Reshaping a minibinder against an AraC effector-binding domain

The starting design is an 89-residue helical minibinder that lays its first helix across the target, an AraC effector-binding domain-containing protein from Kosmotoga.

Target sequence, possibly one domain of the protein: MEPKIVTKPAFKAVGMRYYGKNEKGEIPKLWGEFMNKVSAQGIDEHSLKECYGLMGIMDNEGNFEYIACIPAEKFDGIPENMVKREISQSRYLVFNHVGSLEALHDTFDYIYNKYLPKCEYEVRPNTYHFEFYDERFNDFKEDSEIDIYIPIK

Starting binder: SRSLLILFLQGFIFLSWYIYEMKRSGNVTKKSRETAYDILSTQFVYYYKFLKEREKKKAIKFLKKKFKEYSDVFTEKDLEKTLEEARKQ

The two are predicted to dock like this:
Amino acid sequence: MEPKIVTKPAFKAVGMRYYGKNEKGEIPKLWGEFMNKVSAQGIDEHSLKECYGLMGIMDNEGNFEYIACIPAEKFDGIPENMVKREISQSRYLVFNHVGSLEALHDTFDYIYNKYLPKCEYEVRPNTYHFEFYDERFNDFKEDSEIDIYIPIK
Amino acid sequence: SRSLLILFLQGFIFLSWYIYEMKRSGNVTKKSRETAYDILSTQFVYYYKFLKEREKKKAIKFLKKKFKEYSDVFTEKDLEKTLEEARKQ
Repeated sequence: MEPKIVTKPAFKAVGMRYYGKNEKGEIPKLWGEFMNKVSAQGIDEHSLKECYGLMGIMDNEGNFEYIACIPAEKFDGIPENMVKREISQSRYLVFNHVGSLEALHDTFDYIYNKYLPKCEYEVRPNTYHFEFYDERFNDFKEDSEIDIYIPIK
Repeated sequence: SRSLLILFLQGFIFLSWYIYEMKRSGNVTKKSRETAYDILSTQFVYYYKFLKEREKKKAIKFLKKKFKEYSDVFTEKDLEKTLEEARKQ
């Protein structure tokens, strides 16, 4: 698997924040709650062509920040119990995951334990890695696609 | 609706990321290895008690594969302790 290299302009996102270790399936629950709140705000289903799973900086105890979010311009202000994040312009390695949710851990294992340790690029410290969901996402069926963005210097 | 086995398998996404960060920072210590172990074992023990027998066999096979893949972080004793703890539930 060979990633693309992409320069992505700075962007702003609003969504729901989790901080912890995801030991009891908290992140899947976060996505469900987030989608319910988006719908309750009257946001059109078609405007959800870009969803982000922001993976924040992990602490020494294995806690990390995760934010299920969409572009900030979809909201008028910041809804109660949501947060805003501004992500600076960066270069990224972009890995395409095709297929099932069950196989997604193999994609992450490849990225973090095979590719990144041996690649020529330097991963940016102290910024978000993220999952990117667009219209190619098809509920993790065999042809479903998501991208994984790894920020590089 | 996703099965509990699939949720368990998904949980290892973030473990891969933790181990990468631990190694990249040069922070491969007794404490950081214990943290990685605690994350993996807590997830396995949490889900294991709710799985059907067929799913339990798949989960054990998966756990053994992960301990082998991360043998520079985990020990055979860690695997034995995790399985023992899960079976007590």

On binder helix 1, I13, F14 and W17 meet a largely hydrophobic surface that includes target M55, F64 and F108. Helix 2 lies against the target loop at E23 to G25, and helix 3 against the target helix bearing H105 and D109. All structures and outcomes here are computed predictions, not laboratory measurements. Substitutions are always in the binder, and each mutant is built on and compared with the running best, initially the starting design.

1. Problem: Binder F14 nestles among target N22, I27, M55, F64 and Y66. What does F14→I do? Solution: The mutant ranks lower and is dropped. I14 reaches only target F64, suggesting that a shorter, branched side chain cannot fill the space the ring occupies.

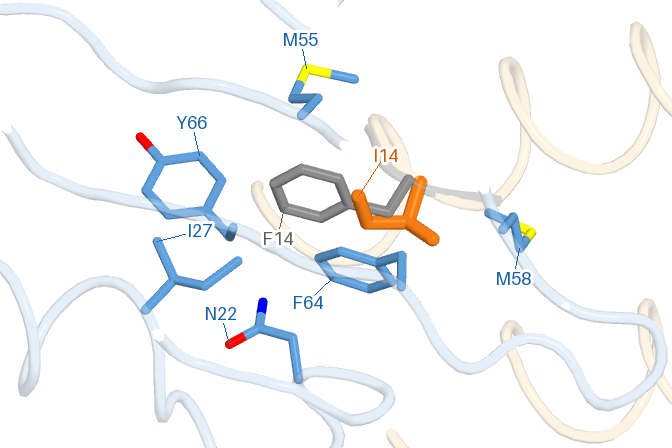
F14→I beside target I27, M55, F64 and Y66, with the old side chain gray, the new one orange and target residues blue. Each close-up shows one of several predicted models, with close polar atoms joined by dashes; the description keeps to bonds found in a majority of the models.

2. Problem: Binder Y46, on helix 2, rests against target K24, while Y70, in a loop, hydrogen-bonds to target D109 and N113. How does Y46→F/Y70→T fare? Solution: Predicted affinity falls, so neither substitution is kept. F46 still meets target K24, but T70 has no lasting contact, and binder S16 and K66 lose hydrogen bonds. Position 70 looks the likelier cause, though the pair cannot establish that.

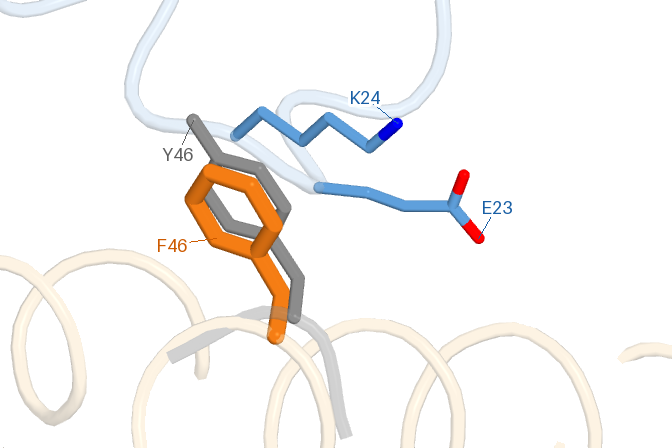
Y46→F near target E23 and K24.

3. Problem: What if Y70→L alone replaces the tyrosine that bonds to target D109 and N113? Solution: The modelled interface deteriorates, and the starting design stays. Like threonine, leucine makes no steady contact, and the same S16 and K66 bonds disappear. Giving up this polar network with nothing in return appears costly.

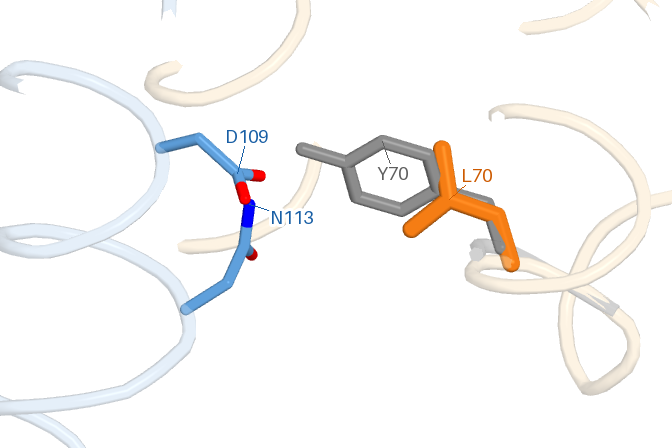
Y70→L near target D109 and N113.

4. Problem: Binder W17 lies against target M55, G56, M58, F64 and Y112. What happens when W17→R puts a charge there? Solution: The mutant ranks higher and becomes the running best. R17 hydrogen-bonds to target H129 and the backbone of target M55, G56 and T127, while contacting target I57 and Y112. Binder R24 also engages target V123. Arginine probably suits the site because it satisfies backbone carbonyls while its long stem preserves some packing.

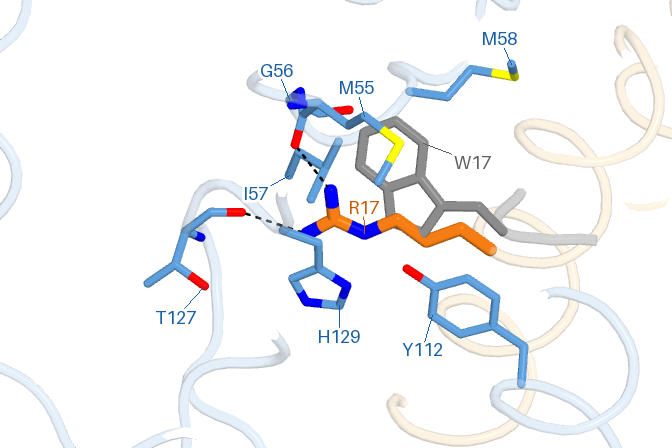
W17→R among target M55, G56, Y112, T127 and H129.

5. Problem: Binder F14 now touches target I27, M55, F64 and Y66, and Y46 touches target K24. Where does F14→M/Y46→Q rank? Solution: It ranks far worse and is discarded. M14 meets target M55, M58 and F64 but misses I27 and Y66, and Q46 only grazes target E23. Flexible chains may be poor substitutes for these rings, although their separate costs are unknown.

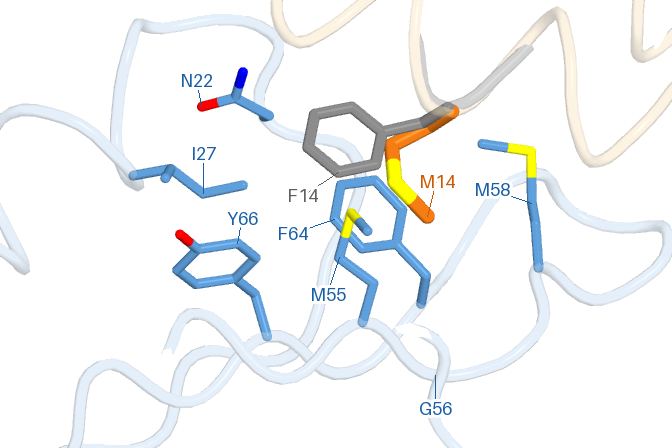
F14→M among target I27, M55, M58, F64 and Y66.

6. Problem: Binder Y18, on helix 1, leans on target M58, and K65, on helix 3, scarcely reaches target D106. What follows from Y18→I/K65→R? Solution: Predicted affinity falls sharply, leaving the running best unchanged. I18 contacts target M58 and F64, and R65 forms a salt bridge with target D106. Binder R17 loses target I57 and H129, but the contacts do not readily explain so large a fall.

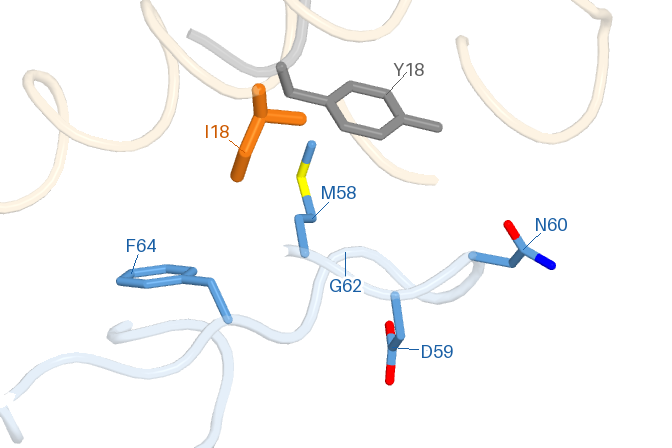
Y18→I near target M58, N60 and F64.

7. Problem: With Y18 on target M58, binder Y47 on helix 2 touches target K24 and hydrogen-bonds to the backbone of target G25. How is Y18→K/Y47→D received? Solution: The calculation disfavors it, and it is set aside. K18 keeps target M58 and adds hydrogen bonds to target N60 and the D59 backbone, whereas D47 merely brushes target E23. The new bonds may not repay the loss of the tyrosines.

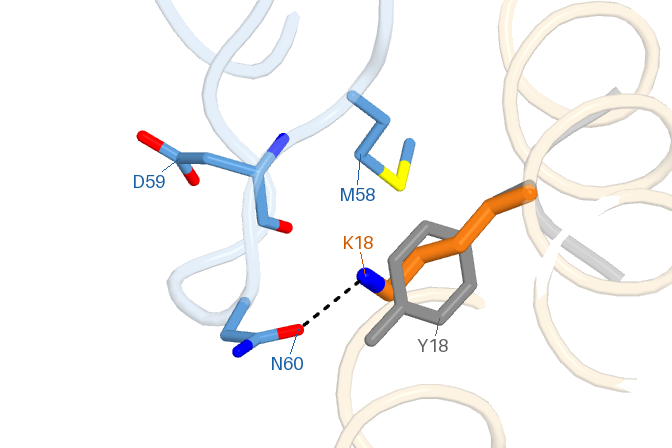
Y18→K near target M58, D59 and N60.

8. Problem: Binder R24, on helix 1, hydrogen-bonds to the backbone of target V123, and Y46 sits against target K24. What comes of R24→N/Y46→F? Solution: This mutant ranks lower, so the running best stands. N24 has no stable partner, probably being too short, and F46 only skims target E23. Binder F14 also loses target I27. Either substitution could be responsible.

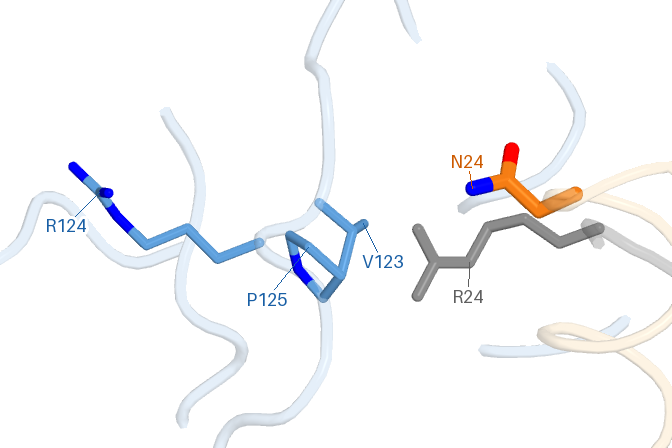
R24→N near target V123, R124 and P125.

9. Problem: Binder Y18 contacts target M58, and F62, on helix 3, contacts target H105. What does Y18→F/F62→H bring? Solution: The modelled interface improves, and both substitutions carry forward. F18 lies against target M58 and G62, while H62 only lightly touches target E102 and H105, and binder F12 picks up that histidine. A ring without its hydroxyl may fit the target loop better, but neither substitution is tested alone.

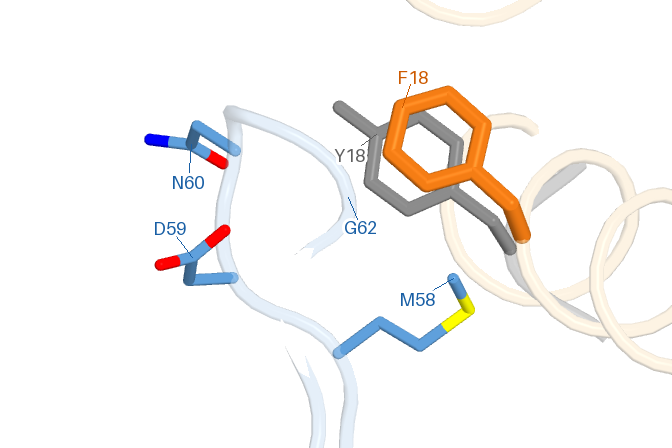
Y18→F near target M58, N60 and G62.

10. Problem: Binder Q10, on helix 1, hardly meets target P28 and L101, while Y70 hydrogen-bonds to target D109 and touches target N113. Which way does Q10→Y/Y70→N go? Solution: Predicted affinity rises, making this the running best. Y10 fits against target I27, P28 and L104 and hydrogen-bonds to target Y66 and E131. N70 has just a faint contact with target N113. Since earlier mutants lacking Y70 rank lower, the gains at position 10 plausibly outweigh a loss at 70, though the pair leaves this unproven.

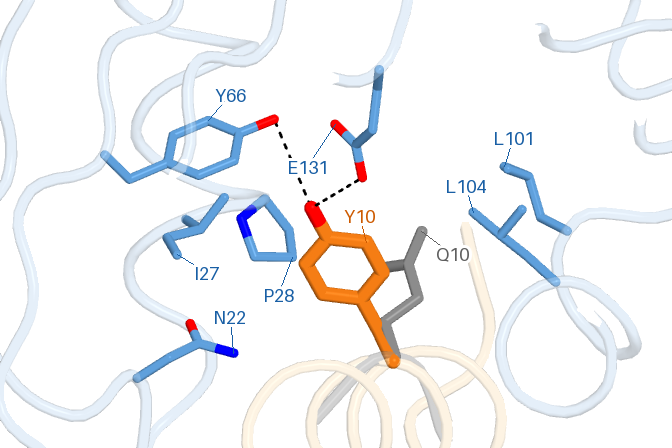
Q10→Y among target I27, P28, Y66, L104 and E131.

11. Problem: Next to Y10, binder F14 contacts target N22, I27, M55, F64 and Y66. What is the effect of F14→A? Solution: The mutant ranks far lower, and F14 stays. Like isoleucine, alanine retains only target F64, and its methyl group presumably leaves much of the hydrophobic site empty.

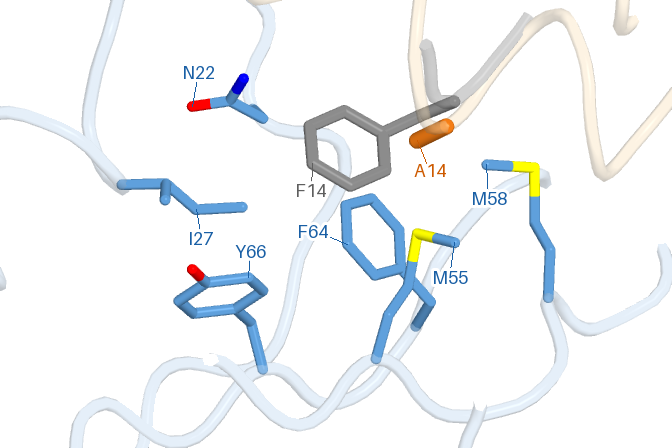
F14→A among target N22, I27, M55, F64 and Y66.

12. Problem: Binder Y46 still rests on target K24. How does the calculation treat Y46→S? Solution: It is strongly disfavored and goes no further. S46 just grazes target E23, and binder Y10 loses target P28 and L104. This lone substitution suggests that the tyrosine, lying along the target lysine, helps set the position of the whole binder.

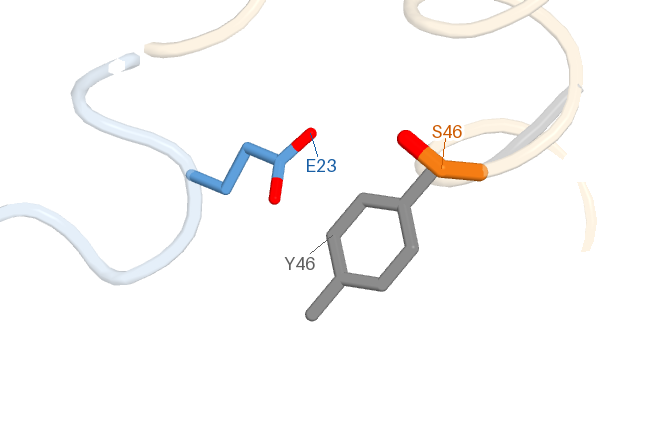
Y46→S near target E23, with the old binder laid onto the new pose.

13. Problem: Binder I13 sits against target L104, H105 and F108, and E69, on helix 3, lies near the like-charged target D109. What results from I13→L/E69→D? Solution: The modelled interface deteriorates greatly, and the pair is dropped. L13 keeps the same partners, and D69 remains close to the same negative charge. Binder R2 loses its salt bridge with target D139, while H62 gains hydrogen bonds. Side-chain shape may matter, but the contacts give no clear explanation.

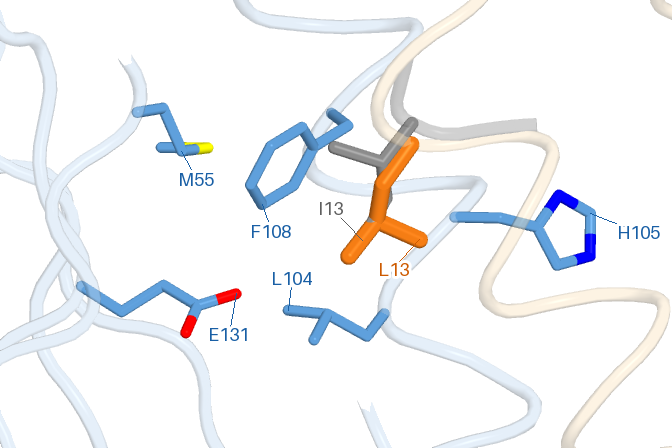
I13→L near target L104, H105 and F108.

14. Problem: Binder I13 faces target L104, H105 and F108, and F14 occupies the site around target I27, F64 and Y66. What about I13→L/F14→Q? Solution: Predicted affinity falls steeply, and the running best holds. L13 again keeps its partners, while Q14 meets target M55, M58 and F64 but loses N22, I27 and Y66. Removing the ring is a likely cause, as with the other F14 mutants, though L13 may contribute.

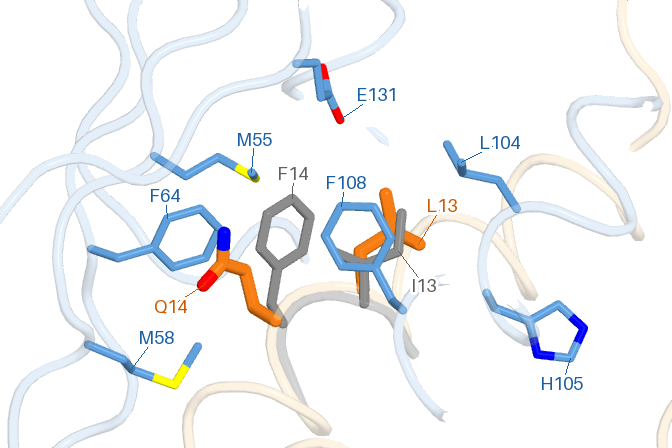
I13→L/F14→Q among target M55, F64, L104, H105 and F108.

15. Problem: Binder L9, on helix 1, touches target E102 and H105, and K66, on helix 3, forms a salt bridge with target D109. Where does L9→E/K66→Q land? Solution: It ranks much worse and is not kept. E9 retains both partners and hydrogen-bonds to target H105, while Q66 has a hydrogen bond in place of the salt bridge. Both substitutions make the binder more negative beside an acidic target helix, which probably works against them.

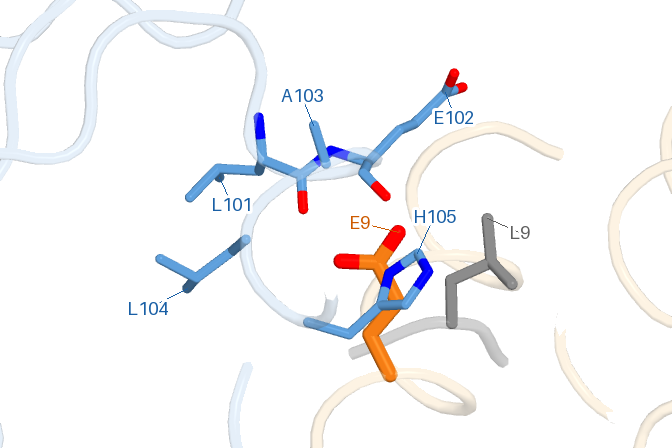
L9→E near target L101, E102 and H105.

The overall best is mutant 10, which carries Q10→Y/W17→R/Y18→F/F62→H/Y70→N. It ranks far better than the start, and its interface is predicted with confidence.

Final binder: SRSLLILFLYGFIFLSRFIYEMKRSGNVTKKSRETAYDILSTQFVYYYKFLKEREKKKAIKHLKKKFKENSDVFTEKDLEKTLEEARKQ

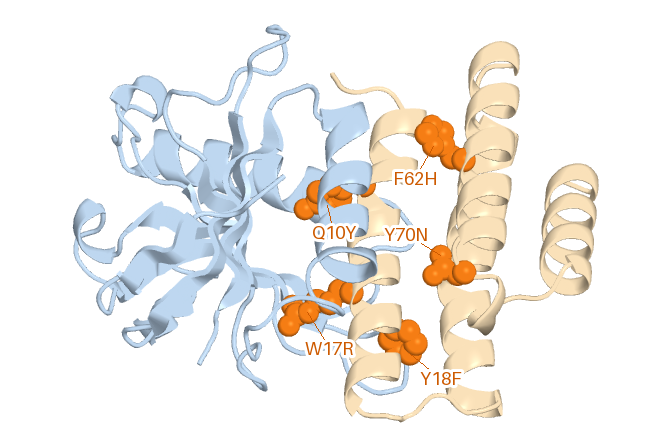
The final complex, with the target pale blue, the binder pale orange and side chains that differ from the start as orange spheres.

The predictions favor a binder whose first helix combines close packing with well-placed hydrogen bonds. Position 14 calls for an aromatic ring spanning target I27, M55, F64 and Y66, and position 17 for an arginine that reaches the target backbone. On helix 2, tyrosine at 46 is favored against target K24. Paired substitutions give less certain support for tyrosine at 10 bonding to target Y66 and E131, for phenylalanine at 18, and for keeping binder L9, I13, R24, Y47 and K66. The calculations argue against removing the rings at 14 and 46, adding negative charge beside target E102 and D109, and surrendering the hydrogen bonds of binder Y70 without a gain elsewhere.